# Antibody Fv variants against a DUF1902 domain-containing protein

The target, a DUF1902 domain-containing protein from the Terrabacteria group: MIKLRIIYNYEKKRWELYHQDVEIEIASNHNIYELIMTADLIAKLIKPAQVVFIPQSLPKEIVINEYV

The starting Fv, with heavy (HC) and light (LC) chains each numbered sequentially: VH: QVQLVQSGAEVKKPGSSVKVSCKASGGSSKPNAVGWVRQAPGQGLEWVGSVMTFNNKANYARKFQGRVTITADKSSNIAYMELTSLRFEDTAVYYCARESDDIINRPGVFPFSAKAVWGQGTTVTVSS VL: QSALTQPPSASGSPGQSVTISCTGTYNDDGYELVVSWYQQHAGKVPKLMIFENSERPSGVPDRFSGSKSGNTASLTVSGLQAEDEADYYCSSFDTSLNALVFGGGTKLTVL

Predicted complex (target, then binder):
Amino acid sequence: MIKLRIIYNYEKKRWELYHQDVEIEIASNHNIYELIMTADLIAKLIKPAQVVFIPQSLPKEIVINEYV
Amino acid sequence: QVQLVQSGAEVKKPGSSVKVSCKASGGSSKPNAVGWVRQAPGQGLEWVGSVMTFNNKANYARKFQGRVTITADKSSNIAYMELTSLRFEDTAVYYCARESDDIINRPGVFPFSAKAVWGQGTTVTVSS
Amino acid sequence: QSALTQPPSASGSPGQSVTISCTGTYNDDGYELVVSWYQQHAGKVPKLMIFENSERPSGVPDRFSGSKSGNTASLTVSGLQAEDEADYYCSSFDTSLNALVFGGGTKLTVL
């Protein structure tokens, strides 16, 4: 199950989308819903996958969407 | 400036269902979420659930899980909340609400509890 | 945190300051409380007064201020006016429940 992670960048003041295995920023946006929409489209293509939100307080992941 | 207009008041019998609509007009076409909040007479605000408008994925408060369905029709800009197996304690004003466009696009904002835009409310009365 | 705890009432005289508290349940996840505040006059829809603990939406006067210390957020109304008499609710996103939560509300009375 691939995880697409949405994390907030405090230095750049933006939301960032990451692929679990590559640790490369896929996209960024001020609006989290824009990133959720982008991640949702990617997860549908690469399924099985989850879109997860990581709150500022790790280690908890919140699953937003899952495609199998 | 987005505005939310809800469907009219409903009187329902116990065991029946109600479907409340929430039409958005104005504002941008950017992705957002519509939340539903209810208030029983003399009581506080209670979150029912929310839906993301772009993918129609919803999440619900645990107490409503199994009885509520929240959906969005992107083409009409209408969100819906349907509550089934109505009880006397479901008597309340039901509000739809969302973040304003300027809040969700502001750098450094965690918008999830920042509902700046509210519908006028829909009174649902459950009586025999 | 399924509950945000507010005092059921608060009061003050015109021109004074009143502070309303909103306390979340401590959470070992280490997550930080992020609170919005709503004002609701009798028979009216709620109005967002504060978001992100301390930010004011456009059109909200600066005599409404918000702060947070640990797991307690506070709304302070300074220069209290008669029209400030209303119910006040705090709200936060509870990451453990993946859910929006409201406090029980505080009735502010202007004496």

All structures and binding effects described here are computed predictions, not measurements.

## CDR-L1 and CDR-H1

The first variant, LC D29E, lengthens an aspartate that forms a salt bridge with target K60. Predicted binding is essentially unchanged, and the starting design remains the parent. The glutamate finds no steady partner, which suggests that the bridge contributes little.

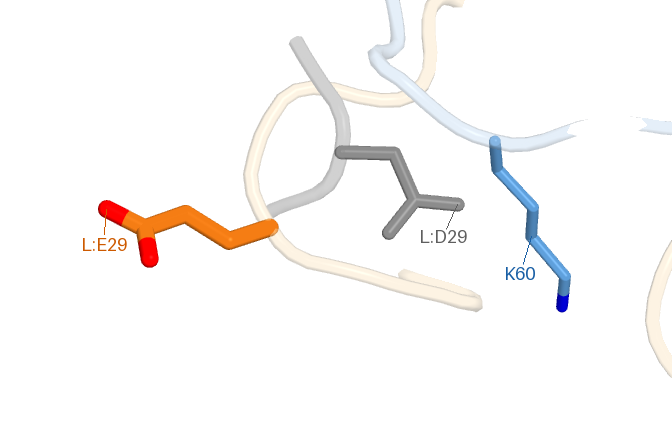
LC D29E beside target K60, with the old side chain in gray, the new one in orange and the target in blue. Here and below, any dashes link polar atoms that lie close in one sampled model; a bond that most other predictions lack is treated as absent in the text.

HC A33L enlarges an alanine resting against target Y33. This variant is expected to be a stronger binder and becomes the parent. Leucine keeps the contact, probably covering the ring more fully. HC F110, P111 and F112 gain contacts with target P55, F53 and I36, respectively, while the LC D29 salt bridge disappears.

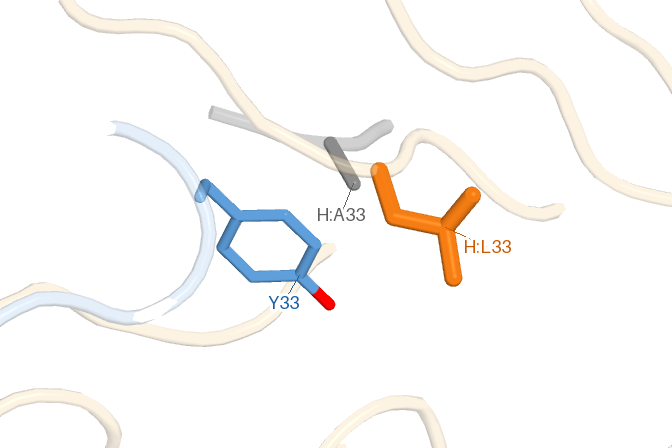
HC A33L beside target Y33.

HC N32S shortens an asparagine that only grazes target Y33. Predicted binding is reduced. Serine makes the same marginal contact, so the contacts leave the difference unexplained.

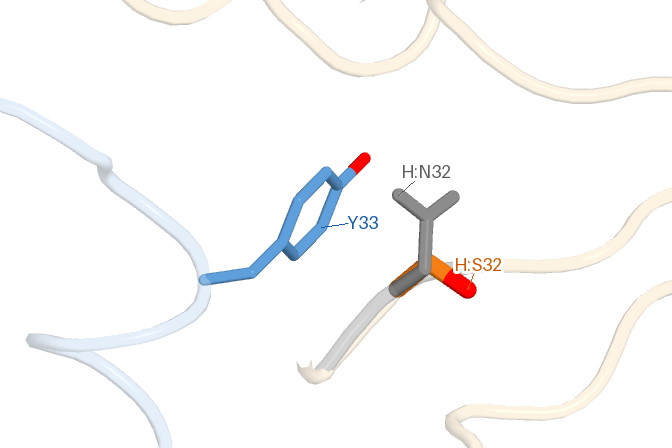
HC N32S beside target Y33.

## The heavy-chain loops around the target helix

HC N32Y is combined with HC K57N, replacing residues that lightly touch target Y33 and N65, respectively. Predicted binding is improved, and both replacements pass into the parent. The tyrosine lies against target N31, Y33, E34 and M37 and hydrogen-bonds to E34, taking over surface from HC P31. The asparagine hydrogen-bonds to target N65 and the backbone of I64, and HC M52 gains contact with I64. Either replacement, or both, could account for the gain.

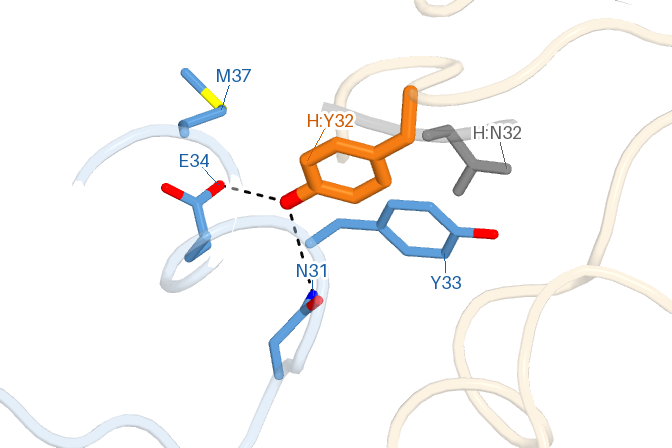
HC N32Y with target N31, Y33, E34 and M37.

HC Y32S and HC M52I together replace that tyrosine and a methionine contacting target I36 and I64. A much weaker binder is expected. No reliable pose emerges, so the likely cost of removing the ring cannot be separated from that of shortening and branching the methionine.

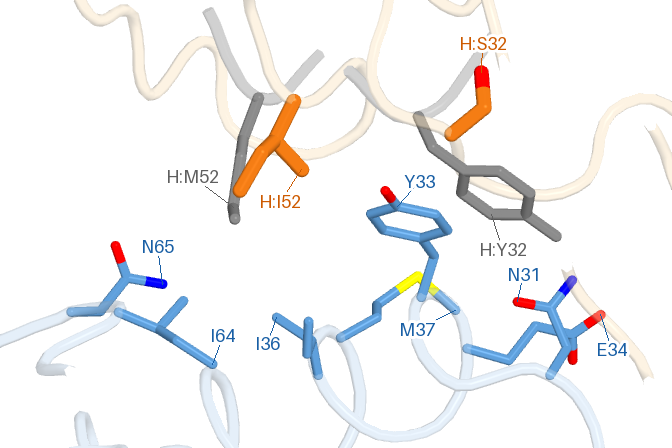
HC Y32S and M52I with target N31, Y33, E34, I36, M37, I64 and N65.

HC L33I exchanges the leucine against target Y33 for its isomer. Predicted binding is reduced. The ring contact persists and HC P111 gains a backbone hydrogen bond to target Y33, but HC M52 leaves target I36. Branching closer to the backbone may disturb the neighboring packing.

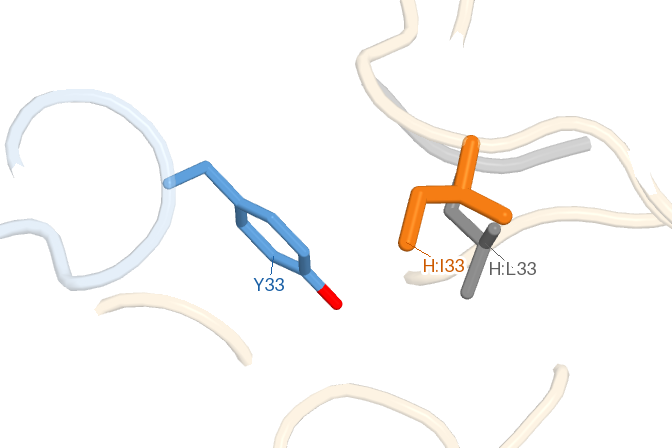
HC L33I beside target Y33.

The next variant pairs HC F54Y with HC P107G; the phenylalanine covers target I36, M37 and D40, and the proline meets target Y8. Predicted binding is greatly reduced. The new tyrosine misses I36, the glycine only skims target Y8, W15 and H30, and HC Y32 loses target E34 and M37. An ill-fitting hydroxyl or a looser CDR-H3 could be responsible.

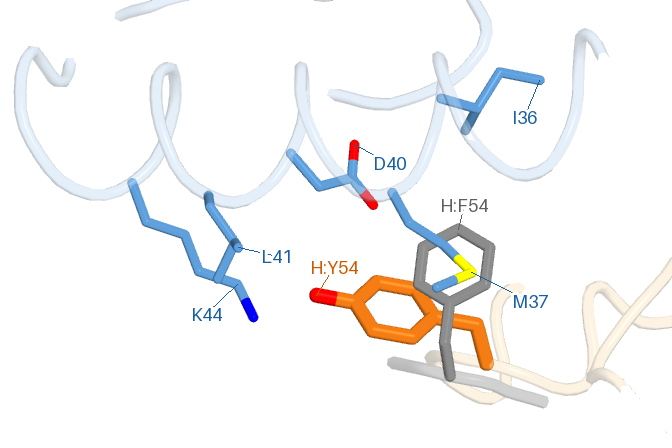
HC F54Y with target I36, M37, D40, L41 and K44.

HC L33I returns alongside HC F112Y, altering the leucine on target Y33 and a phenylalanine set against target Y33, I36 and I64. This variant is expected to be a weaker binder. The tyrosine retains only a faint contact with I64, and HC E99 loses its hydrogen bond to target Y33. The isoleucine repeats its earlier contacts and is unfavorable alone, so the hydroxyl's own cost is unclear.

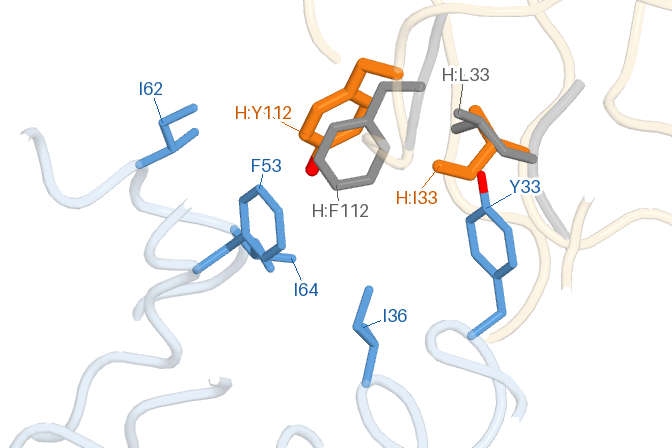
HC L33I and F112Y with target Y33, I36, F53, I62 and I64.

HC Y32T and HC F110I remove two rings, one on target N31, Y33, E34 and M37, the other on target F53, P55 and I62. Predicted binding is reduced. Threonine merely brushes target Y33, and isoleucine target S57. HC P31 returns to the helix, but HC M52 loses target I36 and I64. Both smaller side chains apparently lack the reach of the rings.

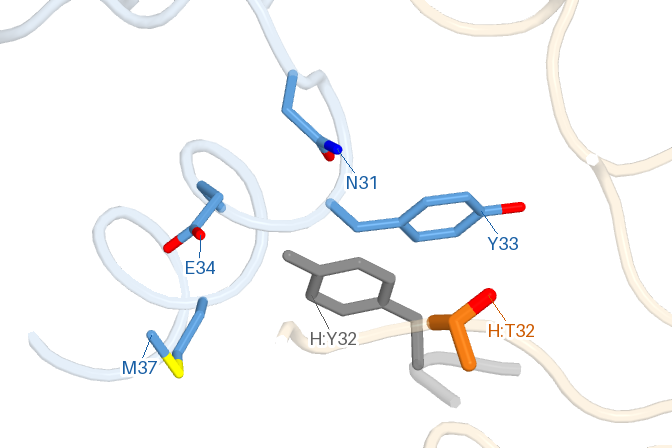
HC Y32T with target N31, Y33, E34 and M37.

## CDR-H3

HC E99F replaces a glutamate that lies against target Y33 and hydrogen-bonds to it. The variant is expected to be a far weaker binder. The complex cannot be modelled with confidence, but a plausible cause is that phenylalanine cannot accept a hydrogen bond from the tyrosine hydroxyl.

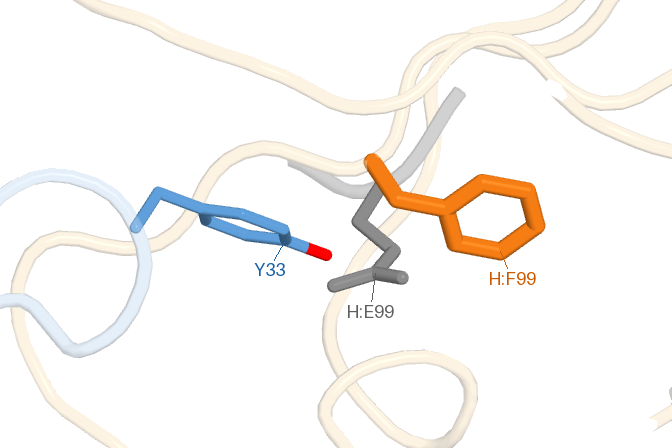
HC E99F beside target Y33.

HC G108P changes a glycine in glancing contact with target Y8, Y10 and W15. Predicted binding is sharply reduced. Proline only skims target W15 and F53, and HC I104 loses target Y33. The loop may need a backbone conformation that glycine allows and proline forbids.

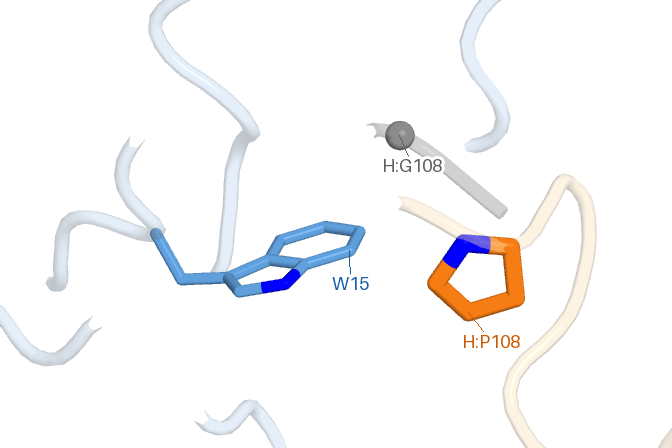
HC G108P near target W15, with the old binder laid onto the new pose.

In HC P107Y, the proline touching target Y8 gives way to a larger ring. A weaker binder is expected. Tyrosine keeps Y8 and also reaches target K13, so lost contact is not the explanation. Proline's rigidity may matter more, which would also fit the earlier variant with glycine here.

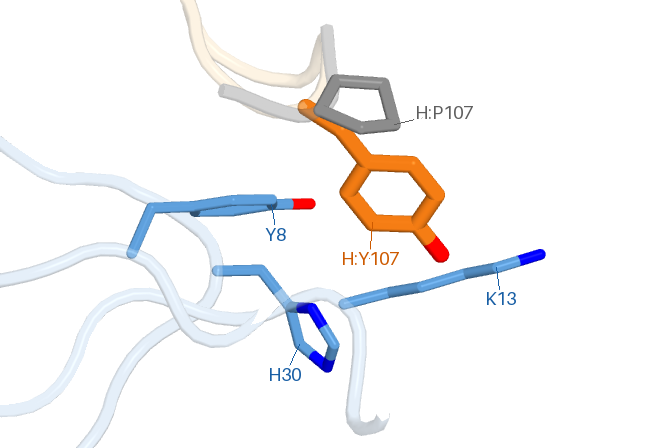
HC P107Y with target Y8, K13 and H30.

HC N105T replaces an asparagine that lightly touches target H30 and N31. Predicted binding is greatly reduced. Threonine grazes target W15 instead, and HC P107 gains target Y10, while HC F110 and F112 lose target I62 and I64, respectively. The asparagine may therefore help shape the loop that positions both rings.

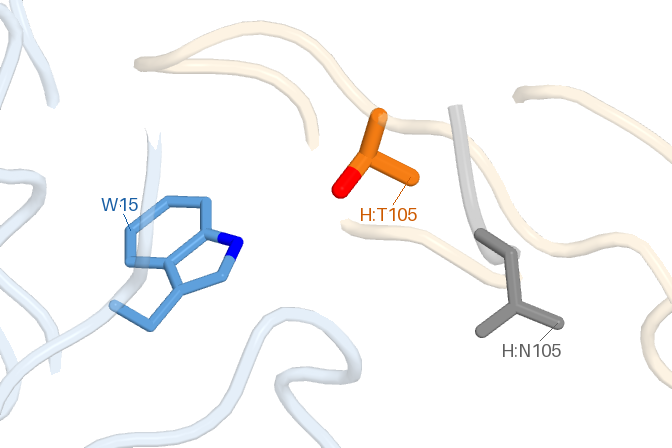
HC N105T near target W15, with the old binder laid onto the new pose.

## Paired positions across the interface

HC K30R and HC F112L alter the lysine salt-bridged to target E34 and the ring against target Y33, I36 and I64. This variant is expected to be a much weaker binder. Arginine keeps the charge but lies on target M37 without forming the bridge, and leucine scarcely reaches target Y33. HC E99 and P111 also lose packing against target Y33 and F53, respectively. Either replacement could drive the decline.

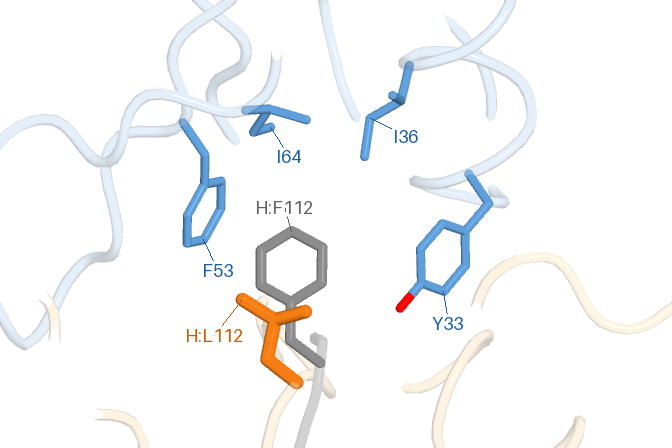
HC F112L with target Y33, I36, F53 and I64.

HC L33A restores the original alanine in place of the leucine on target Y33, while HC N55Y replaces an asparagine hydrogen-bonded to target D40. Predicted binding is markedly reduced. Alanine still touches Y33, and the new tyrosine rests on target M37 and D40 without the hydrogen bond. HC Y32 cedes target Y33 and E34 to HC P31. The reversion gives up an earlier gain, and the lost bond probably adds to the cost.

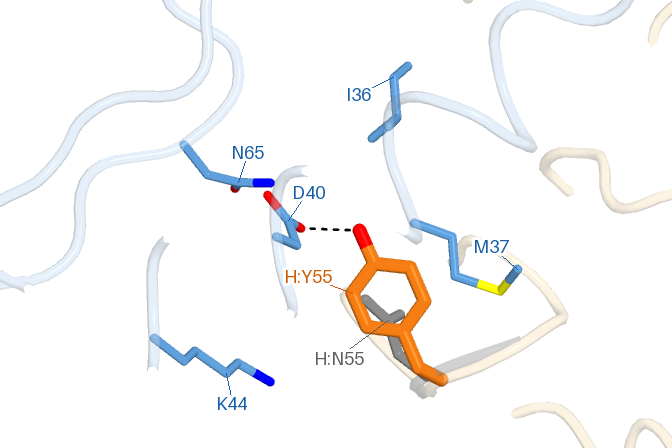
HC N55Y with target I36, M37, D40, K44 and N65, with the old binder laid onto the new pose.

HC Y32N reverts the tyrosine spanning target N31, Y33, E34 and M37, and LC T95V replaces a threonine touching target I62. A far weaker binder is expected. Valine preserves its contact, whereas asparagine only grazes target Y33; HC P31 moves back onto the helix and HC M52 loses target I64. The missing ring is the likelier cause, though it is not tested alone.

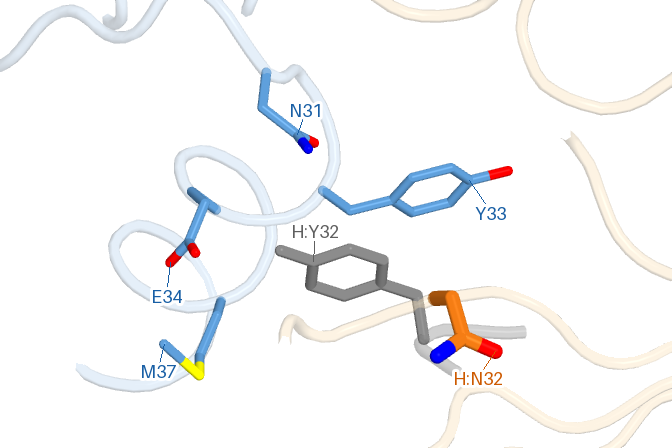
HC Y32N with target N31, Y33, E34 and M37.

HC L33Y and HC E99A replace two partners of target Y33, the leucine against its ring and the glutamate hydrogen-bonded to it. Predicted binding is greatly reduced. With no dependable pose, crowding by the new tyrosine and loss of the hydrogen bond both remain conjectures.

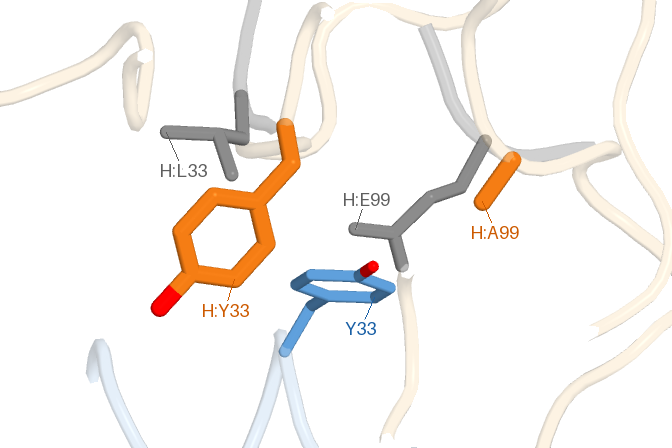
HC L33Y and E99A beside target Y33.

HC F54L and HC F112Y change the rings on target I36, M37 and D40 and on target Y33, I36 and I64, respectively. The variant is expected to be a much weaker binder. The pose shifts, and HC Y32 loses target Y33 and E34. The new tyrosine keeps all of its predecessor's partners here, but leucine holds only M37, suggesting that it is too small for this site.

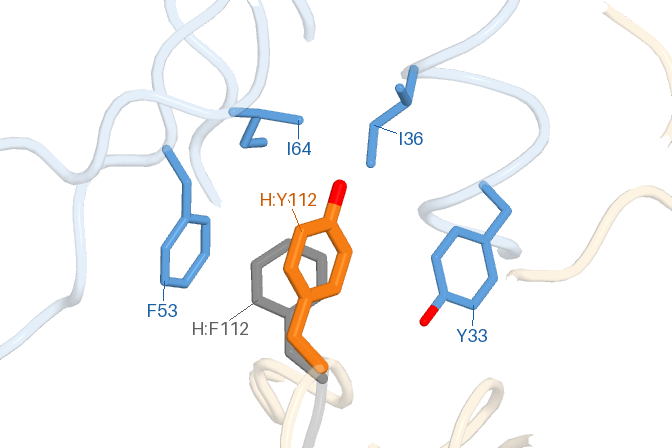
HC F112Y with target Y33, I36, F53 and I64.

## The whole interface

The best design carries HC N32Y, A33L and K57N. It is expected to be a much stronger binder than the starting Fv, although confidence in its modelled interface is only moderate.

Its sequence: VH: QVQLVQSGAEVKKPGSSVKVSCKASGGSSKPYLVGWVRQAPGQGLEWVGSVMTFNNNANYARKFQGRVTITADKSSNIAYMELTSLRFEDTAVYYCARESDDIINRPGVFPFSAKAVWGQGTTVTVSS VL: QSALTQPPSASGSPGQSVTISCTGTYNDDGYELVVSWYQQHAGKVPKLMIFENSERPSGVPDRFSGSKSGNTASLTVSGLQAEDEADYYCSSFDTSLNALVFGGGTKLTVL

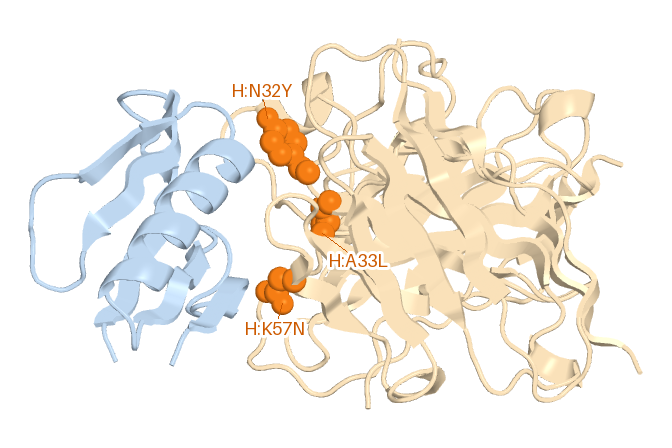
The final complex, with the target in pale blue, the binder in pale orange and side chains that differ from the start as orange spheres.

The predictions favor a binder that surrounds target Y33, with tyrosine at HC 32 spanning the helix, leucine at HC 33 against the ring and glutamate at HC 99 as a hydrogen-bond partner. The nonpolar surface formed by target I36, M37, F53, P55, I62 and I64 appears to suit methionine at HC 52 and phenylalanines at HC 54, 110 and 112. Around it, lysine at HC 30 pairs with target E34, and asparagines at HC 55 and 57 hydrogen-bond to target D40 and N65. Support for these methionine, phenylalanine, lysine and asparagine residues comes only from paired replacements.

The predictions also favor keeping HC N105, P107 and G108, probably for the shape of CDR-H3, while the salt bridge to target K60 appears dispensable. They argue against small side chains at HC 32, alanine or isoleucine at HC 33, nonpolar residues at HC 99, and trading the interface phenylalanines for smaller aliphatic side chains.